# Mutating a helical minibinder against a DUF4252 protein

The target was a DUF4252 domain-containing protein from Bacteroidales: MKKATLMLVLTMAGSLAASAQDFASRFMMDFSKDTTIHCQTISPKMMEKLVNVHRKNNERAEARQLIAKLKSARIIQGADKPKYFLHAEKMLKHNRQRFIPLNQSTARGNNQIFVRRKEDFIIELIMLNKDSAAGTFTIVNLTGDMDDEFIRVLSGNK

The starting binder was an 80-residue minibinder: DDELEKEFIEIVEKAIEGFLKNGEDGPKELEKEIKDFKKIIKKKKDDDDDDDDVKFYYFVLIFLIIFLIIYYFFYSINNN

This is the structural model for those sequences.
């Protein structure tokens, strides 16, 4: 209870606080009373559990190395409504210095990918999707230290 | 407990390695692992495992689903 209240207060203090809050949590704050849109979270504590499991042999070292680059993950899902998609786009465009398109093909449209970089790493990745056929709106938000190999592997560009 | 968490983390790593190695079949392998894991979660609920282990199983499931969505997202971009 107190931790949830503290997180809400820090969020309401505004973006100038340079909080550790990610894009998805800020989105959910703006829709905090909307019970039809849902956010699932893998916290940094839980992500550490996924990374730190000891293994007897070195099986799946590639998968472990890839998972180890993640600190947290969130998924927001709801119905495809203009208010969700337009608001997410507004949040990205308001902070264009901070959020850069991954590439030209992901800068616009129904499938957008934006990143926040620090040196040679992506520290926050945001995927924004609307699917009119399925009637769904989705945001995926990853944080961590994601390198070019992480992106290459996820994107299928071996 | 710790051995159960280890088992389920192995499922996550197997699923990720599967799509890393299987090219266009990777998403199908990940979907199969998600389906199998949902069955495991149902069994654990029926066995009255209502503590932190059940929460961990749901986090593993959420991770697999997120990774599948990311994979399809990039796969769609690469094949357009």

In the starting model, binder helix 1 lay against a mostly helical patch of the target that included L50, V53, A63 and I67. Binder helix 3 crossed the target's strands, meeting I42, I75, I113, M127 and V140, and also reached helical L154. The site was largely hydrophobic, with charged target residues such as K49, R60 and E62 near helix 1.

All structures were computed, and every statement about binding is a prediction from a modeled interface, not a measurement. Each mutant was compared with the parent sequence, the best design up to that point.

## I66V+I77E

I66V+I77E gave a far poorer predicted binder than the parent sequence. On helix 3, I66 had rested on target I75, and I77 on target I113. The mutant could not be placed reliably, so its contacts were unknown. Shortening one hydrophobic side chain and charging another may have weakened both attachment points.

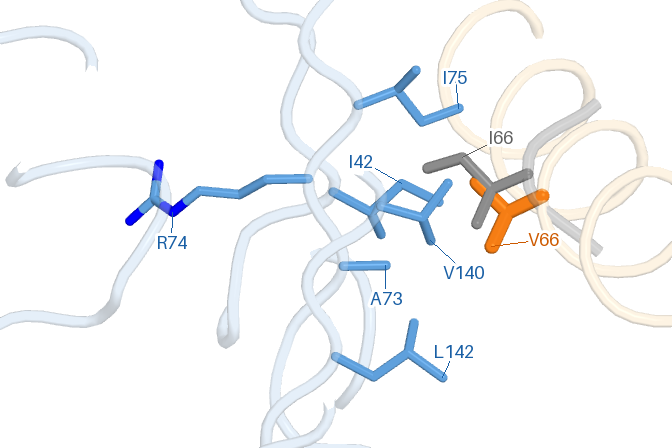
I66V near target I42, A73, I75 and V140, with the old side chain gray, the new one orange and target residues blue. Each close-up shows one of several predicted models, with close polar atoms joined by dashes; the discussion ignores those that don't recur across predictions.

## K14T+I70L

K14T+I70L likely made the binder looser. T14, on helix 1, gained a hydrogen bond to target R60, and L70 kept isoleucine's partners, target M127, V140, L142 and L154. However, binder F73 lost target I113 and L128. Leucine's different branching may have disturbed its neighbor.

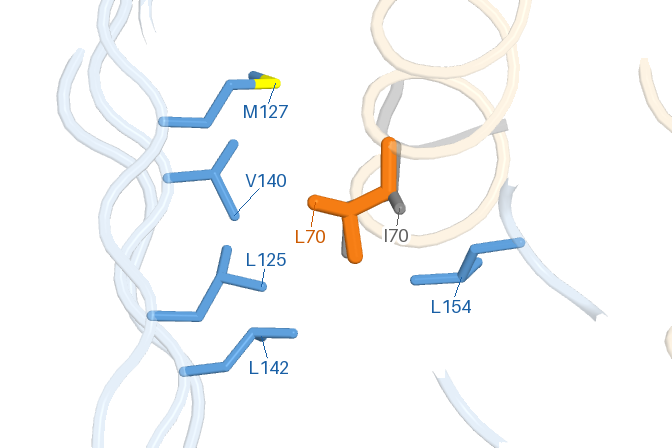
I70L beside target M127, V140, L142 and L154.

## F59A+I69F

Put simply, F59A+I69F was predicted to make the binder stick more tightly. On helix 3, A59 kept target M46 but gave up I42. Where I69 had only grazed the strands, F69 lay against target M127, N129, T138 and V140. The broader ring plausibly covered more surface, though neither mutation was tested alone. This mutant became the parent sequence.

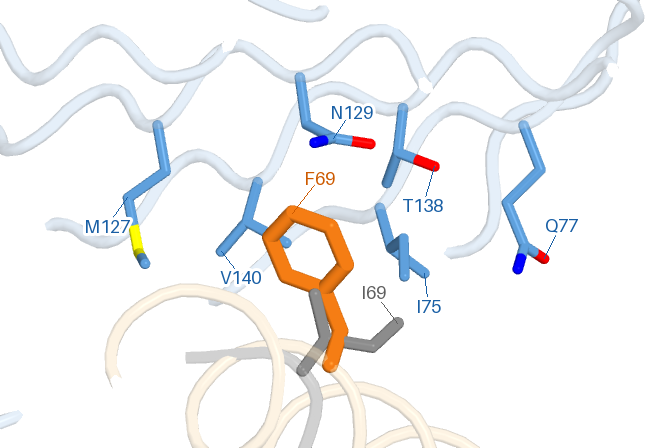
I69F beside target M127, N129, T138 and V140.

## E13V+K14D

With E13V+K14D, the modeled binder held the target about as firmly as before. V13 traded glutamate's salt bridge to target R60 for simple packing, while binder D14 and E17 formed new bridges to that arginine. The charge pairing seemed merely to move along helix 1, and the parent sequence stayed.

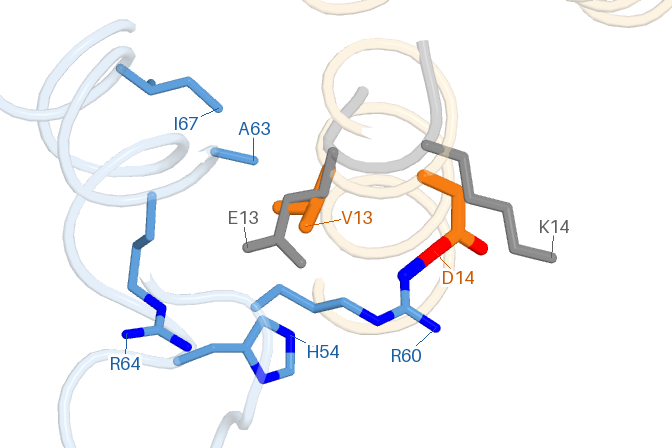
E13V+K14D near target H54, R60 and R64.

## L20K+N78Q

L20K+N78Q yielded a better predicted binder than the parent sequence. L20 had touched target V153, whereas K20 formed a salt bridge with target E62, a natural partner for lysine. Elsewhere on helix 1, F8 gained target L50 and V12 gained A63. These gains may have outweighed Q78's loss of a hydrogen bond to the target's S155 backbone. Both mutations were carried forward.

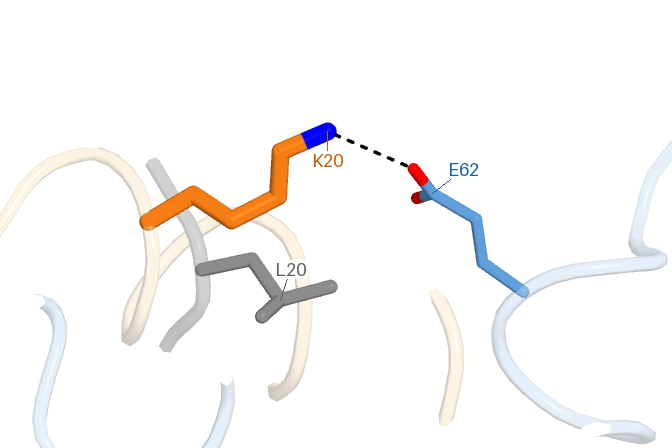
L20K beside target E62, with the old binder superimposed on the new pose.

## D49S+F74A

D49S+F74A likely made the binder much looser. Loop position 49 had no lasting target contact in either form. On helix 3, F74 had spanned target I113, M127, L154 and S155, but alanine reached only S155, and the binder shifted. Emptying this hydrophobic patch was the likelier cause.

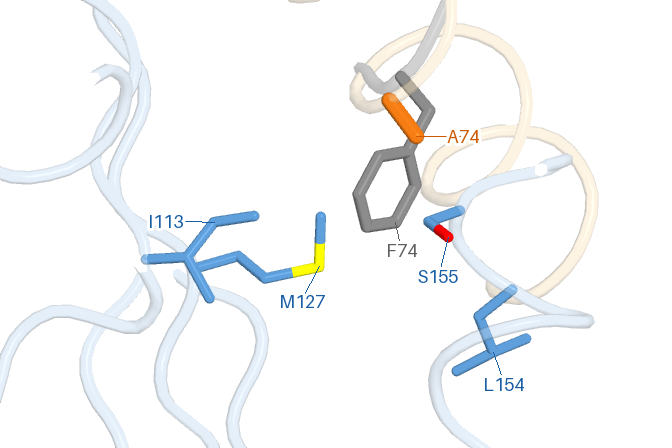
F74A beside target I113, M127, L154 and S155.

## F8W+I77T

F8W+I77T was expected to make the binder stick less tightly. F8 had rested on target L50 and I67, but W8 found no stable partner, and T77 only brushed target N111, which isoleucine had contacted. Tryptophan may have fitted poorly, and threonine offered less nonpolar surface.

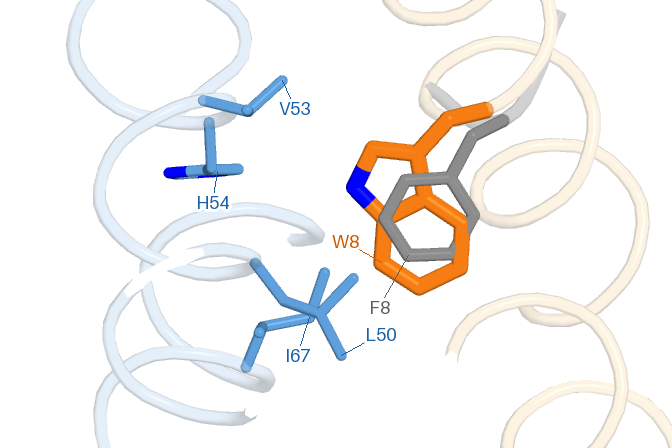
F8W near target L50, V53, H54 and I67.

## I66A+I70V

With I66A+I70V, the binder was predicted to hold the target far less firmly. I66 had contacted target A73 and I75, and I70 had contacted M127 and L154. No dependable binding arrangement emerged after both were trimmed, suggesting that the middle of helix 3 needed their hydrophobic bulk.

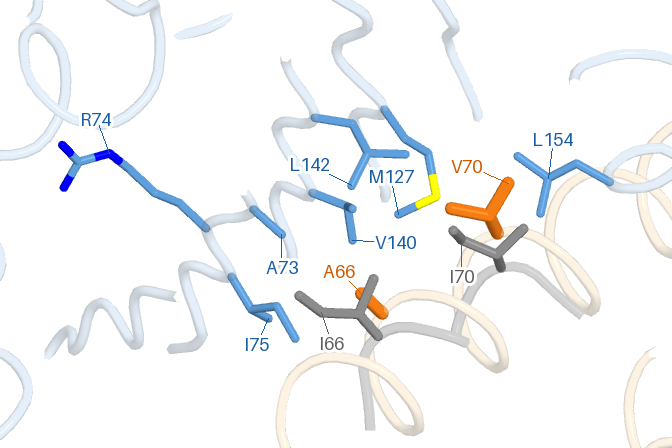
I66A+I70V near target A73, I75, M127 and L154.

## K55R+I77F

K55R+I77F produced a poorer predicted binder than the parent sequence. Position 55, on helix 3, skimmed target M46 either way, while F77 kept target N111 and added T106. Farther off, binder E13 lost a hydrogen bond to the target's A63 backbone, and I16 lost target E62. The local contacts did not explain the decline.

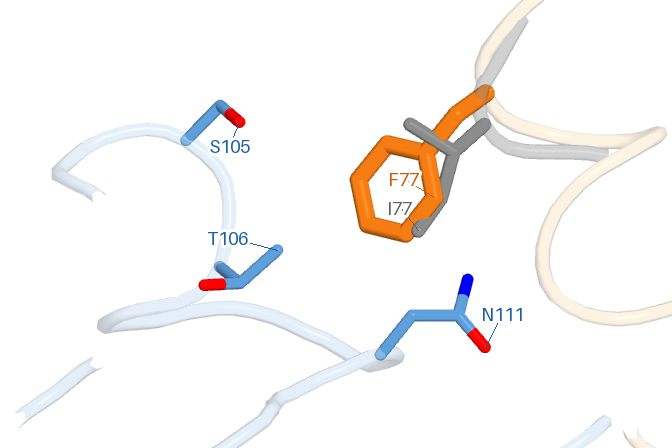
I77F beside target S105, T106 and N111.

## Y58Q+F69N

Y58Q+F69N likely made the binder neither tighter nor looser. Position 58, on helix 3, had no persistent contact before or after. N69 exchanged the ring's partners, target M127, N129, T138 and V140, for I75, while binder I70 picked up V140. The ring therefore seemed dispensable here, although the parent sequence was kept.

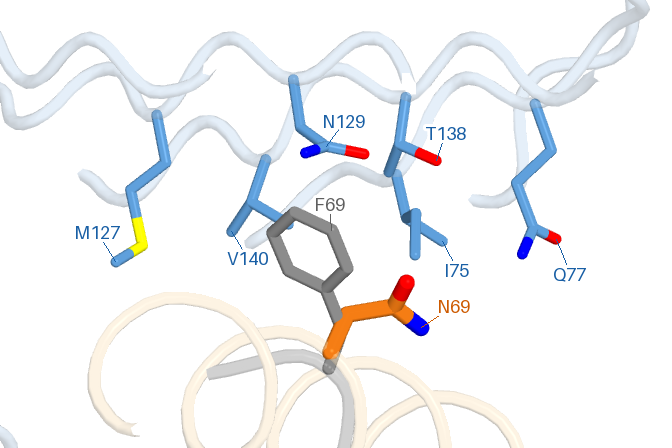
F69N near target I75, M127, N129, T138 and V140.

## F67L+F73Q

In the models, F67L+F73Q made the binder stick more tightly. L67 left target L66 and only grazed L154. Q73 kept phenylalanine's packing against target N111, I113 and M127, and added hydrogen bonds to N129 and the backbones of Q112 and L128. An amide can both donate and accept such bonds, which probably suited these polar strand groups. Binder F74 and I77 also gained contacts. The two mutations entered the parent sequence together, so their contributions could not be separated.

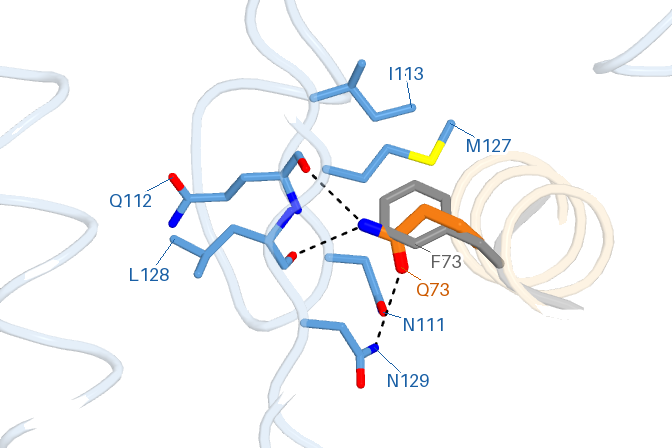
F73Q beside target N111, Q112, I113, M127, L128 and N129.

## F56W+F74Y

With F56W+F74Y, the modeled binder held the target much less firmly. W56, on helix 3, kept target L50 but swapped V53 for K49. Y74 lost target M127, and binder Q73 lost target I113. Tyrosine's hydroxyl may have been unwelcome in this nonpolar patch, though the larger W56 could also have contributed.

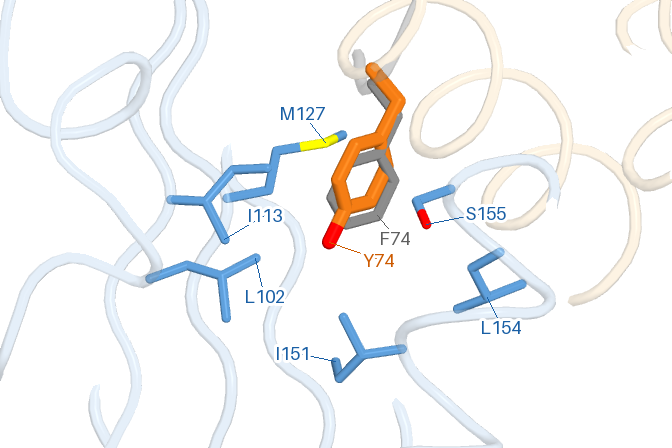
F74Y beside target L102, I113, M127, L154 and S155.

## V12L+I16V

V12L+I16V gave a poorer predicted binder than the parent sequence. V12 had touched target A63, and I16 had nestled among target E62, A63, L66 and V153. Neither replacement held a consistent contact. Even these conservative changes apparently spoiled the fit of helix 1.

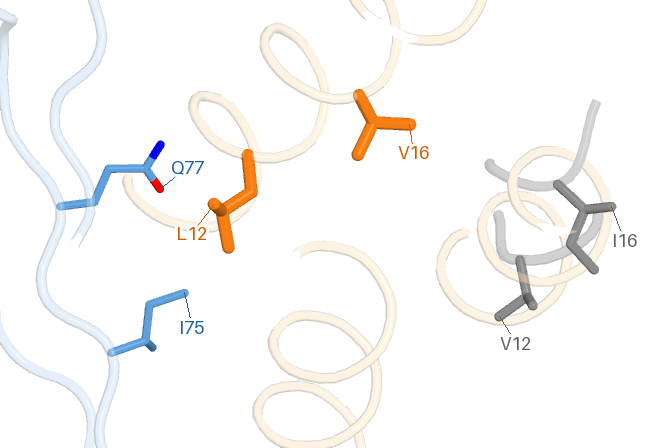
V12L+I16V with target I75 and Q77, the old binder superimposed on the new pose.

## F8P+I62V

F8P+I62V likely made the binder looser. V62, on helix 3, retained isoleucine's partners, target Q40 and I42. P8 lost target L50 and I67, and binder V12 and E13 also shed contacts. Proline removed the aromatic ring and tends to distort helices, making it the stronger suspect.

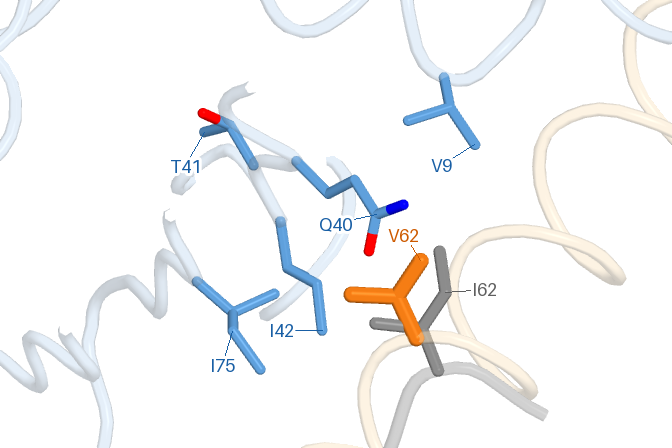
I62V beside target Q40, I42 and I75.

## E5Q+I70V

Put simply, E5Q+I70V was predicted to make the binder stick far less tightly. On helix 1, E5 had touched target V53, whereas Q5 brushed Q40. V70 kept target M127 and L154 and added V140, but the binder moved, taking F8 from target L50 and I67 to H38, Q40 and I75. Which mutation drove the move was unclear.

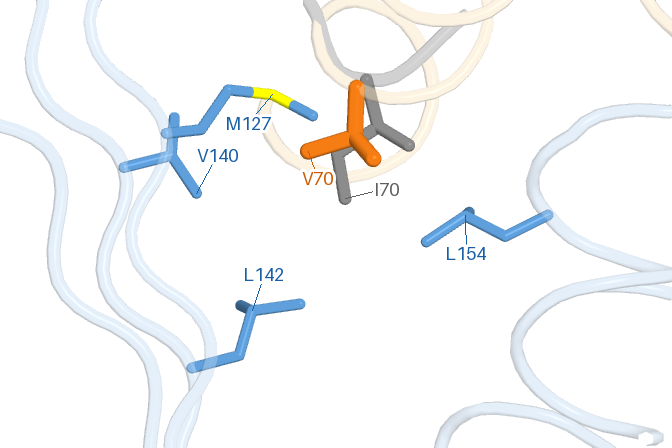
I70V beside target M127, V140, L142 and L154.

## Q73W+N80D

With Q73W+N80D, the binder was expected to hold the target far less firmly. Terminal position 80 stayed free of lasting contacts. W73 packed broadly and hydrogen-bonded to target N111, but lost glutamine's bonds to Q112, L128 and N129, and the binder shifted. Bulk seemed a poor substitute for those polar interactions.

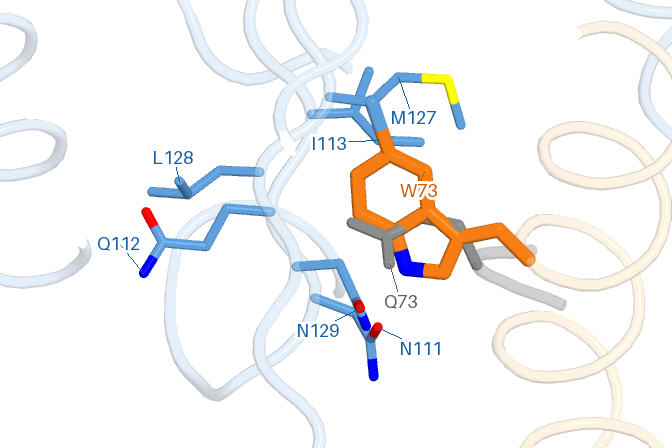
Q73W beside target N111, Q112, I113, M127, L128 and N129.

## I70L+F74Y

I70L+F74Y yielded a far poorer predicted binder than the parent sequence. L70 added target L142, but Y74 lost target M127 and L154, and the binder slid to another position. Both mutations had appeared in earlier weakened mutants, consistent with a preference for isoleucine and phenylalanine here.

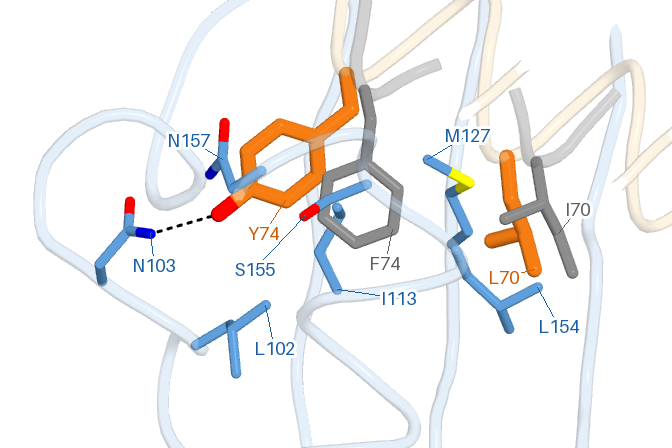
I70L+F74Y near target L102, I113, M127, L154 and S155.

## I66M+F69P

I66M+F69P likely made the binder much looser. I66 had covered target A73 and I75, and F69 the neighboring strands, but the mutant had no trustworthy placement. Since asparagine had been tolerated at 69, a proline-distorted helix or a poorly fitting M66 seemed a better explanation than loss of the ring.

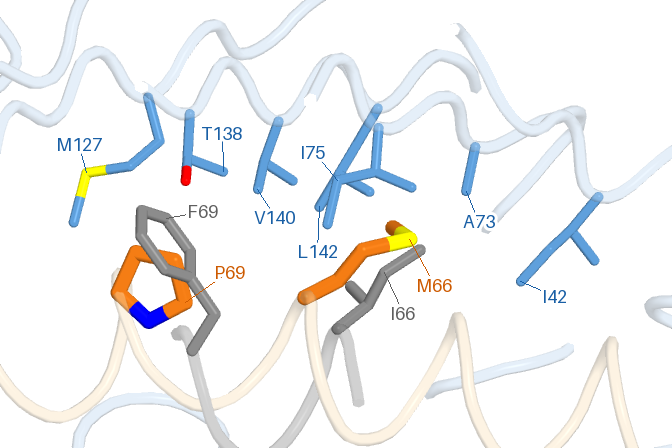
I66M+F69P near target A73, I75, M127, T138 and V140.

## K20M+I77T

K20M+I77T was predicted to make the binder stick far less tightly. M20 touched target E62 and V153 but could not form lysine's salt bridge. I77 had packed against target S105, T106, N111 and I113, whereas T77 only skimmed N111. Loosening these widely separated attachment points probably compounded the damage.

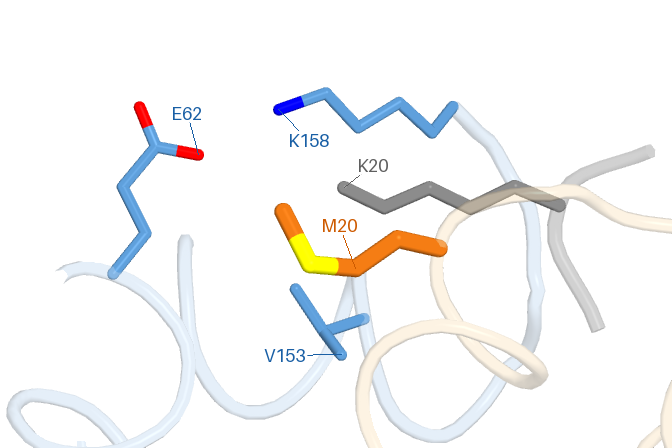
K20M near target E62, V153 and K158.

## The final design

The best design combined L20K+F59A+F67L+I69F+F73Q+N78Q. It had a confidently modeled interface and was predicted to bind far better than the start.

Its sequence was: DDELEKEFIEIVEKAIEGFKKNGEDGPKELEKEIKDFKKIIKKKKDDDDDDDDVKFYYAVLIFLIILLFIYYQFYSIQNN

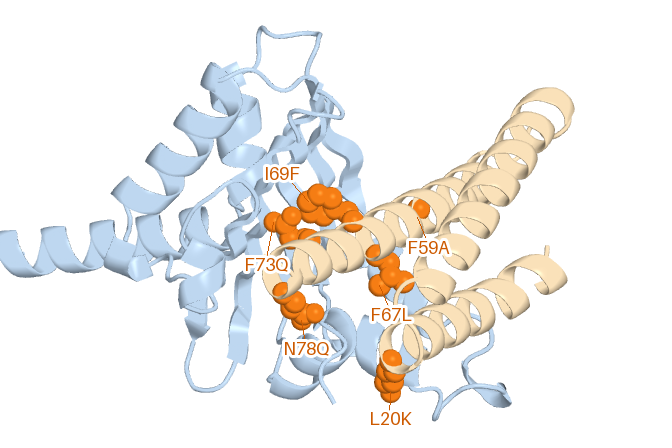
The final complex, with the target pale blue, the binder pale orange and side chains that differ from the start as orange spheres.

## What the target wants from a binder

The predictions favored a closely fitted hydrophobic face on binder helix 3: I66 against target A73 and I75, I70 against M127 and L154, F74 against L102, I113, M127 and L154, and I77 near T106, N111 and I113. They also favored glutamine at binder position 73, hydrogen-bonding to the target's strands. Position 69 accepted either phenylalanine or asparagine.

On binder helix 1, the models favored F8 against target L50 and I67, V12 and I16 around target A63, and K20 paired with target E62. Rearranging charges around target R60 made little difference.

Because mutations came in pairs, these preferences remain inferences. The predictions argued against shrinking or reshaping the hydrophobic anchors, tyrosine at binder position 74, tryptophan at 8 or 73, and proline within either contacting helix.